Researcher: The target is a eukaryotic BolA-like protein, possibly just one domain: MQAAIEQKLQALSPIHLEVKDFSDGCGKKFDVFIVSDVFDGKPLLERHRMVNSALSEEISEIHALTMKTWTRPQWNSFMKN

The starting binder is an antibody Fv: VH: QVQLQESGPGLVKPSETLSLTCTVSGFSVSGVSIHWVRQAPGKGLEWLGVIDGDGDTIYNTPFTSRLTISVDTSKNQFSLKLSSVTAADTAVYYCARESDTSLDHWGQGTLVTVSS VL: EIVLTQSPDFQSVTPKEKVTITCRASQSVYIMLHWYQQKPDQSPKLLIKHASTLESGIPSRFSGSGSGTDFTLTINSLEAEDAATYYCQQGIQLRLTFGQGTKLEIK

Backbone model:
């Protein structure tokens, strides 16, 4: 499933993408870190909706999905620290 | 000119529903999120929830059973309803616009007192 | 839930002195930490966004630093008008949280 998530999230044109699998006996669990210019000017709730929509086929099988959805300025500011 | 203004009754009786409106101007309600934050007299800031222009919401966990936040895009208005109020709900209520995870514009706030 | 703990809760300060307020997060918020000033009977005002970026119109005596869990707001040469309560806020999660506030008073 991790590879399917990584492939589907290419639709958001990521400049950085990390998908971590921490699934256990309770089900499939993933953490997504995605940086993309498509998030520019969008509030956090909308960014999360964009990720969930890109994963529309996978989301019903995922027990827990956590995410960071950053813009390029946020990524650049973090990398300078 | 980005503006937000809260309005509603200043006095609400215990067990009734607190109802507030946030009227916005100077920006499109499409593609924005509005947060509701309250402050009890002499206390700190408490986040209540967020709504976007499509009406999707996230509520602070203690309020999930009592809180309803909604939007009317044709009127540039966001609404908050808090049911079954007690004296603990006495506070100044703010609406605020999100900009990239921060709250860059706030209304003036409106005091709601819960009293018999 | 991410808990933000500010220090100190209260500080009485002399004009022209340097003031430092800290905010500690219970888990990493990366740089998604913002600072607000609230004067008596006013709405909060955004001072610093993303740990260190000064909001437009805010005096340069205000600065912010930190990342991860430990953050600092600095007022370099306090003015009388800076008497206020200061709050930190995390924006890494959809559910926002605020620090408990730090009140500054003028001696």
């Amino acid at each position: 499933m991790q590879a399917a998530i990584e492939q589907k999230l290419q639709a958001l044109s990521p400049i950085h993408l990390e998908v971590k699998d921490f699934s256990d006996g309770c089900g499939k669990k993933f953490d997504v870190f995605i940086v993309s210019d498509v998030f520019d000017g969008k509030p956090l709730l909308e960014r999360h909706r964009m990720v969930n929509s890109a994963l529309s086929e996978e989301i019903s099988e995922i027990h827990a999905l956590t995410m960071k959805t950053w813009t390029r300025p946020q990524w650049n500011s973090f990398m300078k620290n | 000119q980005v503006q937000l203004q809260e309005s509603g009754p200043g006095l609400v009786k215990p067990s009734e529903t607190l109802s507030l409106t946030c009227t916005v101007s100077g920006f499109s309600v499409s593609g924005v999120s509005i947060h509701w934050v309250r402050q009890a007299p002499g206390k700190g800031l408490e986040w209540l929830g967020v709504i976007d222009g499509d009406g999707d919401t996230i509520y602070n966990t203690p309020f999930t059973s009592r809180l309803t936040i909604s939007v009317d895009t044709s009127k540039n208005q966001f609404s908050l309803k808090l049911s079954s109020v007690t004296a603990a709900d006495t506070a100044v209520y703010y609406c605020a616009r999100e900009s990239d995870t921060s709250l860059d514009h706030w209304g003036q706030g409106t005091l709601v007192t819960v009293s018999s | 839930e991410i808990v933000l703990t500010q220090s100190p809760d209260f500080q009485s300060v002399t004009p022209k002195e340097k003031v430092t307020i800290t905010c500690r997060a219970s888990q990493s918020v990366y740089i998604m930490l913002h600072w607000y000033q609230q004067k008596p009977d006013q709405s909060p005002k955004l001072l610093i966004k993303h740990a260190s970026t000064l909001e437009s119109g805010i005096p340069s005596r205000f600065s912010g630093s930190g990342s991860g869990t430990d953050f600092t707001l600095t007022i370099n040469s306090l003015e009388a008008e800076d008497a206020a309560t200061y709050y930190c806020q995390q924006g890494i999660q959809l559910r926002l949280t605020f620090g408990q506030g730090t009140k500054l008073e003028i001696k």

Where does it sit?

Modeller: On a largely helical surface spanning target P43 to R49, plus K68, W70, Q74, S77 and F78. Binder residues carry VH or VL labels, numbered sequentially along each chain. All structures are computed, and each effect reflects a predicted interface rating rather than a measurement.

Researcher: VH G31 grazes target G41, P43 and E46; VH D52 contacts L45 and salt-bridges R49; VL L94 rests against L44, L45 and H48. With VH G31F, VH D52W and VL L94H, would binding get stronger?

Modeller: No, it is predicted to weaken greatly, with no reliable pose. Losing a charge pair and a hydrophobic contact may contribute.

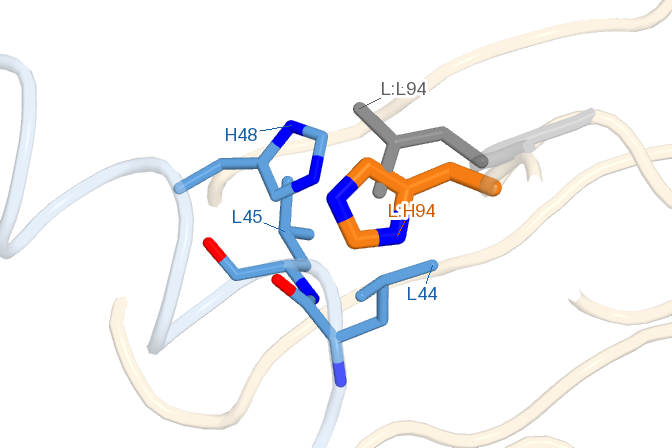
VL L94H overlaid on the earlier pose beside target L44, L45 and H48, with the old side chain gray, the new orange and the target blue. The close-ups each come from a single predicted structure, whose polar contacts are dashed; the text counts only contacts that most of the models share.

Researcher: VL I31 lies against target S77 and F78. Any benefit from VL I31Y?

Modeller: None, it's a predicted liability. The pose becomes uncertain, perhaps because the ring is too bulky.

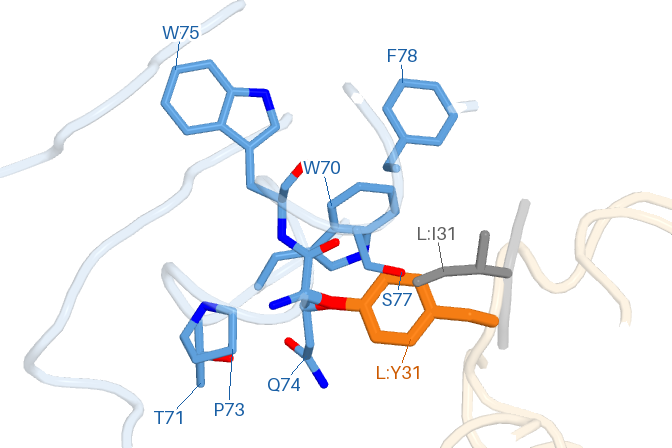
VL I31Y near target W70, Q74, S77 and F78.

Researcher: VH D54 salt-bridges target R49. Should I expect VH D54E to leave binding intact or alter it?

Modeller: Expect it to improve, so this becomes the working design. The longer glutamate only brushes R49, which leaves the gain unexplained.

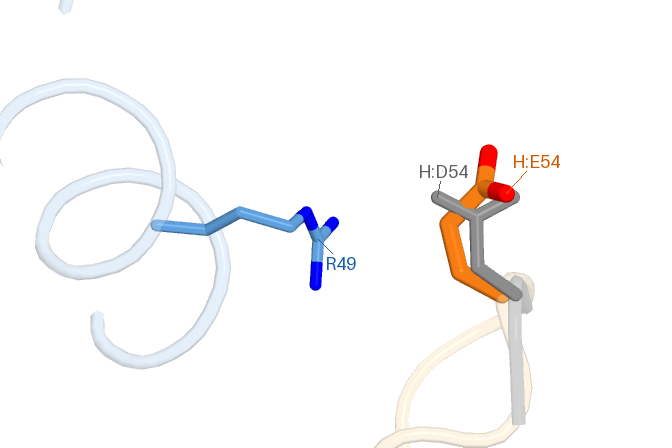
VH D54E beside target R49.

Researcher: VH S33 meets target P43, VH D52 meets L45 and R49, and VL L94 meets L44, L45 and H48. True or false: VH S33W, VH D52Q and VL L94V strengthen binding.

Modeller: False; predicted binding gets far weaker, without a dependable pose. Crowding at P43, the lost charge or valine's shorter reach could be responsible.

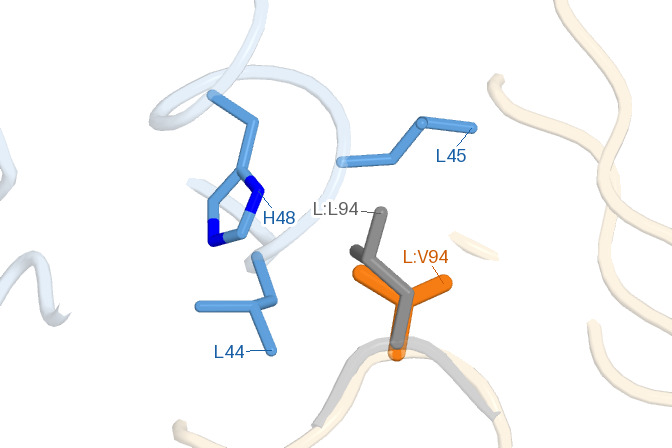
VL L94V overlaid on the earlier pose, with target L44, L45 and H48.

Researcher: VL G91 skims target L44. Would binding strengthen with VL G91W, plus VH D52Y and VL L94M at those same contacts around L45?

Modeller: No, modelled binding falls sharply and the placement is uncertain. Two new aromatic rings may not fit, and tyrosine cannot salt-bridge R49.

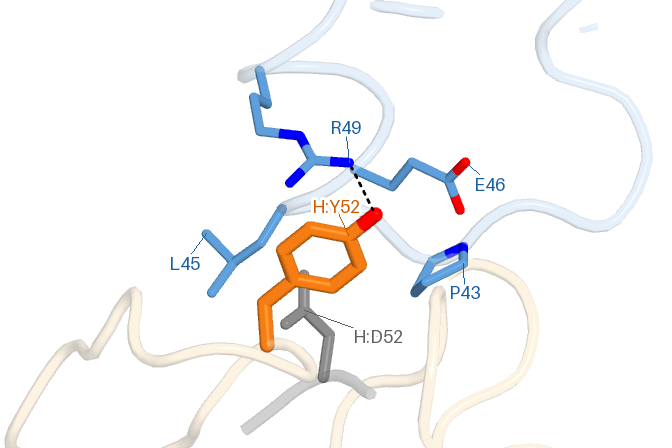
VH D52Y among target P43, L45, E46 and R49.

Researcher: Any benefit from VH G31R, VL I31L and VL G91L? The glycines lightly touch the target's G41 to E46 stretch, while the isoleucine contacts S77 and F78.

Modeller: None; this candidate is predicted to be worse. VL L91 settles against L44, but VL L31 keeps only S77, and VL I92 loses K68. Those losses may outweigh the gain.

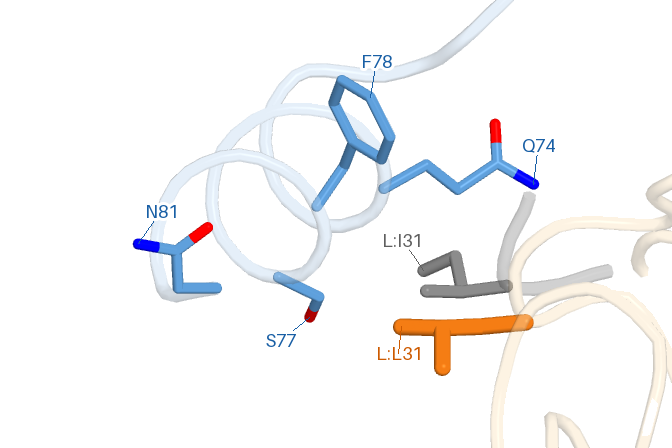
VL I31L with target Q74, S77, F78 and N81.

Researcher: VH E54 brushes target R49, and VL I92 leans on K68. Would VH E54D with VL I92V leave binding intact?

Modeller: It shifts for the worse in the prediction. Aspartate regains the R49 salt bridge, while valine loses K68 and only grazes L44. Undoing the earlier improvement probably contributes.

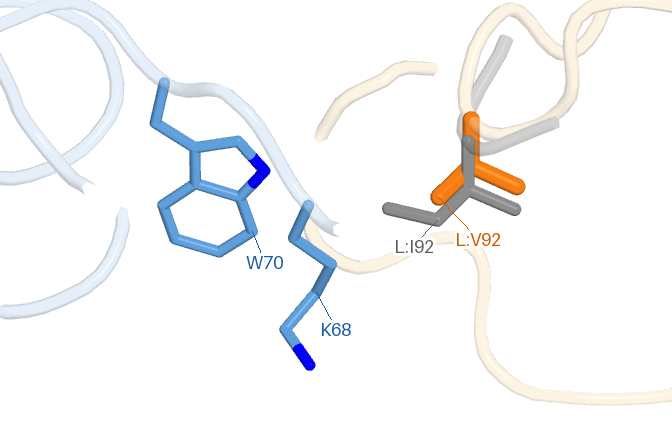
VL I92V near target K68 and W70.

Researcher: VL H50 hydrogen-bonds to target Q74, while VH G31 and VL G91 make only glancing contacts. True or false: VH G31S, VL H50W and VL G91T strengthen binding.

Modeller: True, predicted binding improves, and all three carry forward. Tryptophan covers P73 and Q74, plausibly a good use of its broad ring, while serine and threonine still touch lightly. Elsewhere, VH D100 gains contact with target G41, and VH T101 hydrogen-bonds to Q74.

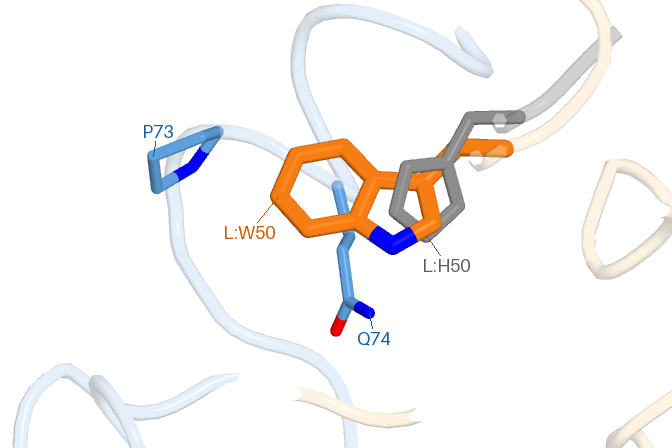
VL H50W beside target P73 and Q74.

Researcher: Now VH S31 skims target G41, P43 and E46, VH E54 rests on R49, and VL W50 covers P73 and Q74. Would VH S31P, VH E54D and VL W50H strengthen binding?

Modeller: No, computed binding weakens greatly. Aspartate salt-bridges R49 and histidine hydrogen-bonds to Q74, but the P73 contact goes, as does that of VH D100 with G41. The polar bonds apparently cannot compensate.

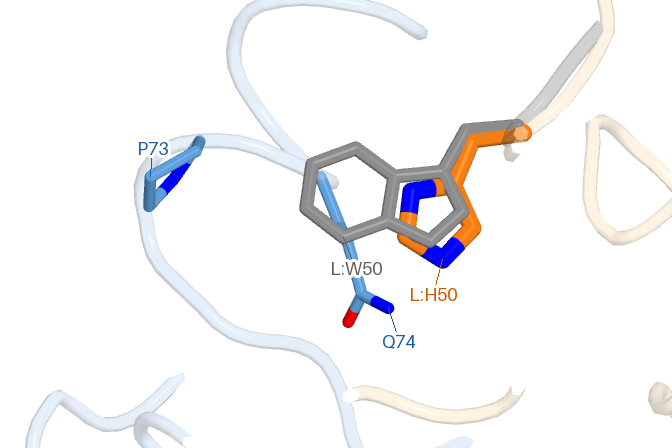
VL W50H beside target P73 and Q74.

Researcher: VH E98 contacts target P43 and hydrogen-bonds to the L44 backbone; VH S99 pairs backbones with K42; VL Y30 lies on K68, W70 and F78. Any benefit from VH E98V, VH S99L and VL Y30L?

Modeller: None, it's a large predicted liability with no trustworthy pose. Removing a hydrogen-bonding side chain and an aromatic ring may loosen both chains' hold.

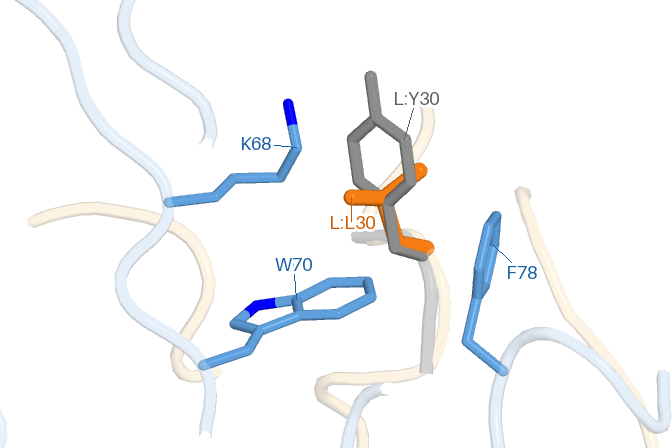
VL Y30L overlaid on the earlier pose, with target K68, W70 and F78.

Researcher: VL T91 hardly reaches target L44. Should I expect VL T91G to leave binding intact?

Modeller: Expect it to get much worse. Glycine still grazes L44, but VH D100 loses G41 and VH T101 loses its Q74 hydrogen bond. Threonine may support the neighbouring CDR-H3 loop.

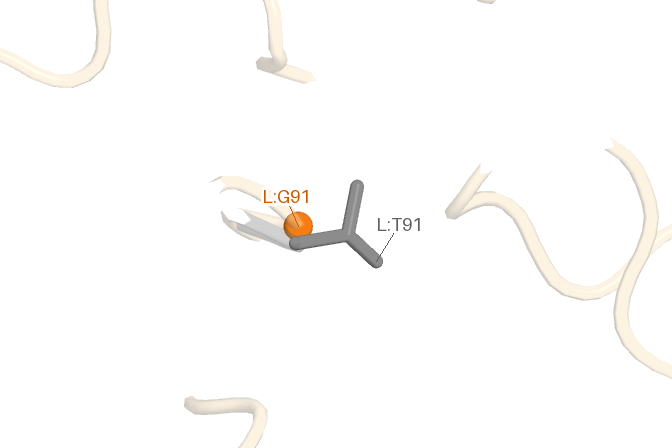
VL T91G, with no target residue close enough to draw.

Researcher: True or false: VH S31G, at the light contact around target P43, and VL W50H, over P73 and Q74, strengthen binding.

Modeller: False; predicted binding gets far weaker. Glycine touches what serine does, whereas histidine bonds to Q74 but gives up P73. That points toward the lost tryptophan, though it isn't changed alone.

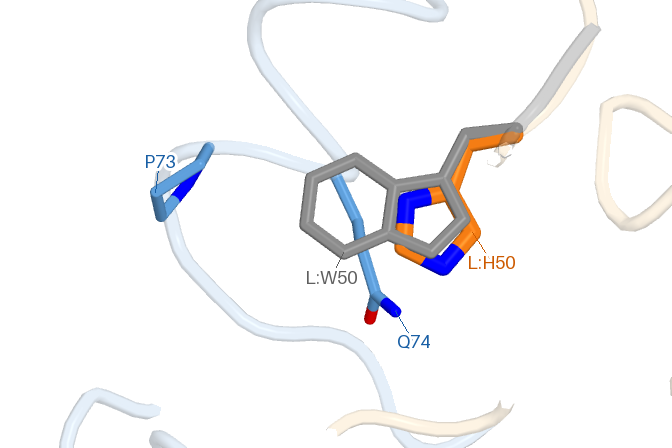
VL W50H with target P73 and Q74.

Researcher: VH S33 sits against target P43. If the binder carried VH S33A, would binding get stronger?

Modeller: No, modelled binding stays about the same, so the working design keeps serine. Alanine also meets P43, suggesting the hydroxyl is dispensable.

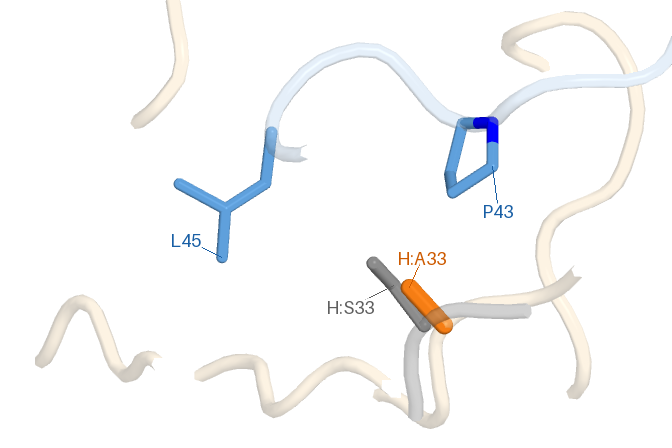
VH S33A near target P43 and L45.

Researcher: VH V29 has no lasting target contact, and VH V32 just reaches P43. Any benefit from VH V29S with VH V32Y?

Modeller: Yes, a predicted benefit, and both are kept. Their own contacts stay the same. VH E54 trades packing on R49 for a salt bridge, while VH D100 loses its G41 contact and R47 salt bridge. None of this clearly explains the gain.

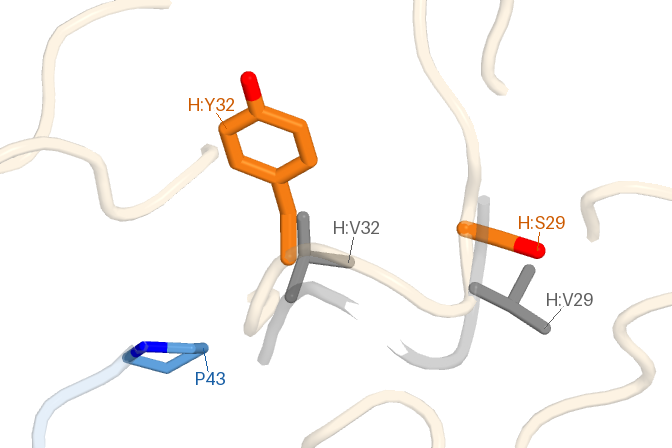
VH V32Y and VH V29S with target P43.

Researcher: VH D52 holds target L45 and R49, VH D100 now grazes Q74, and VL I31 meets S77 and F78. Would VH D52W, VH D100Y and VL I31N leave binding intact?

Modeller: It is predicted to get much worse, with no convincing pose. Added bulk, a lost salt bridge and a polar residue beside F78 are all plausible causes.

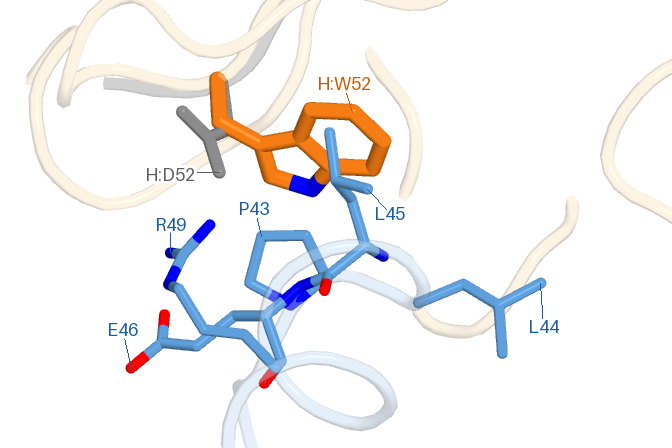
VH D52W overlaid on the earlier pose, near target L45 and R49.

Researcher: VH S31 skims target G41 and P43, VH D52 pairs with R49, and VL Y30 lies on K68, W70 and F78, also hydrogen-bonding to K68. True or false: VH S31G, VH D52S and VL Y30I strengthen binding.

Modeller: False; computed binding drops steeply. Serine keeps L45 without the salt bridge, and isoleucine keeps the packing without the hydrogen bond. VH E54 also nears the like-charged E46, and VL M32 loses Q74. These costs seem to outweigh new contacts with R49 and G41.

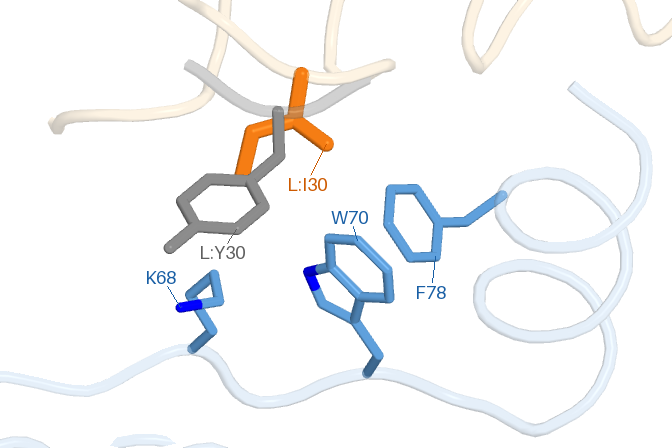
VL Y30I against target K68, W70 and F78.

Researcher: VH S33 contacts target P43, VH I58 brushes L45, and VL I92 leans on K68. With VH S33A, VH I58L and VL I92E, would binding get stronger?

Modeller: Yes, it is predicted to, and all three join the working design. Alanine keeps P43, leucine makes no stable contact, and glutamate lies along K68 while adding a salt bridge. That charge pair is the likeliest reason, though it isn't isolated.

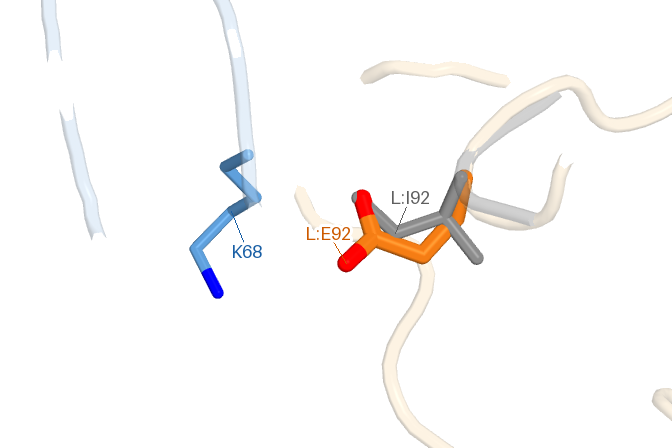
VL I92E beside target K68.

Researcher: VH S31 grazes target G41 and P43, VL W50 covers P73 and Q74, and VL E92 pairs with K68. Any benefit from VH S31P, VL W50H and VL E92L?

Modeller: None, it's a severe predicted liability, and the pose is unresolved. Losing both the broad ring and the charge pair probably hurts, and proline may strain its loop.

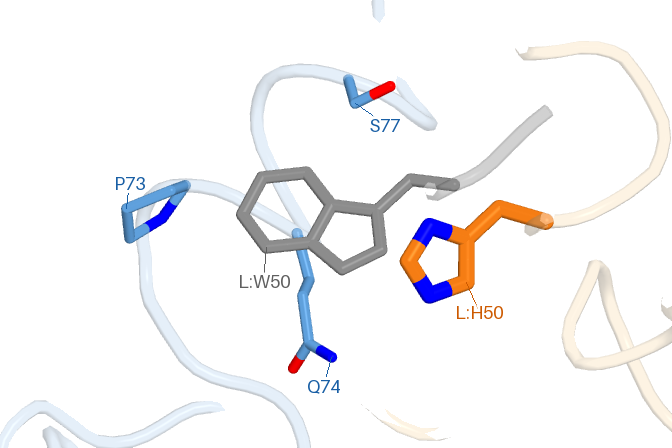
VL W50H near target P73, Q74 and S77.

Researcher: Which design is best overall?

Modeller: The one carrying VH V29S, G31S, V32Y, S33A, D54E and I58L with VL H50W, G91T and I92E. Its predicted binding is far better than the start's, with a confidently modelled interface: VH: QVQLQESGPGLVKPSETLSLTCTVSGFSSSSYAIHWVRQAPGKGLEWLGVIDGEGDTLYNTPFTSRLTISVDTSKNQFSLKLSSVTAADTAVYYCARESDTSLDHWGQGTLVTVSS VL: EIVLTQSPDFQSVTPKEKVTITCRASQSVYIMLHWYQQKPDQSPKLLIKWASTLESGIPSRFSGSGSGTDFTLTINSLEAEDAATYYCQQTEQLRLTFGQGTKLEIK

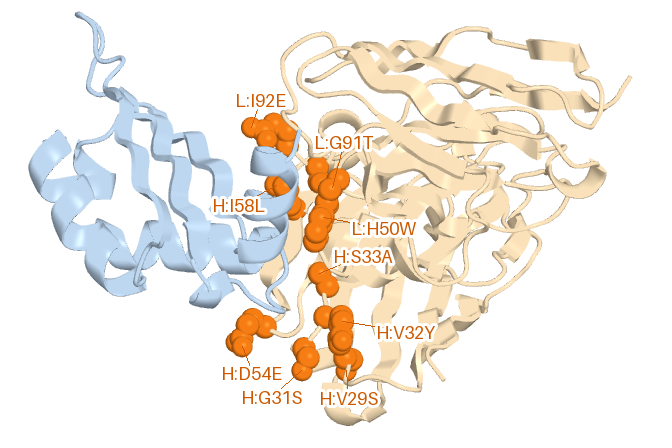
The final complex, with the target pale blue, the binder pale orange and side chains that differ from the start as orange spheres.

Researcher: What does this target want from a binder?

Modeller: The predictions favor acids facing its basic residues: VH D52 and D56 at target R49, and VL E92 at K68. They favor aromatic or hydrophobic cover elsewhere: VL Y30, I31 and M32 around target W70 and F78, VL W50 over P73 and Q74, and VL L94 against L44, L45 and H48. VH E98 and T101 supply hydrogen bonds to the target's L44 backbone and Q74, while serine or alanine at VH 33 suits P43. Threonine is preferred to glycine at VL 91, and glutamate to aspartate at VH 54, despite their modest contacts.

They disfavor tyrosine at VL 31. Every candidate replacing VH D52, VL Y30, VL W50 or VL L94 also fares far worse, so those look worth keeping, although each replacement comes with other changes.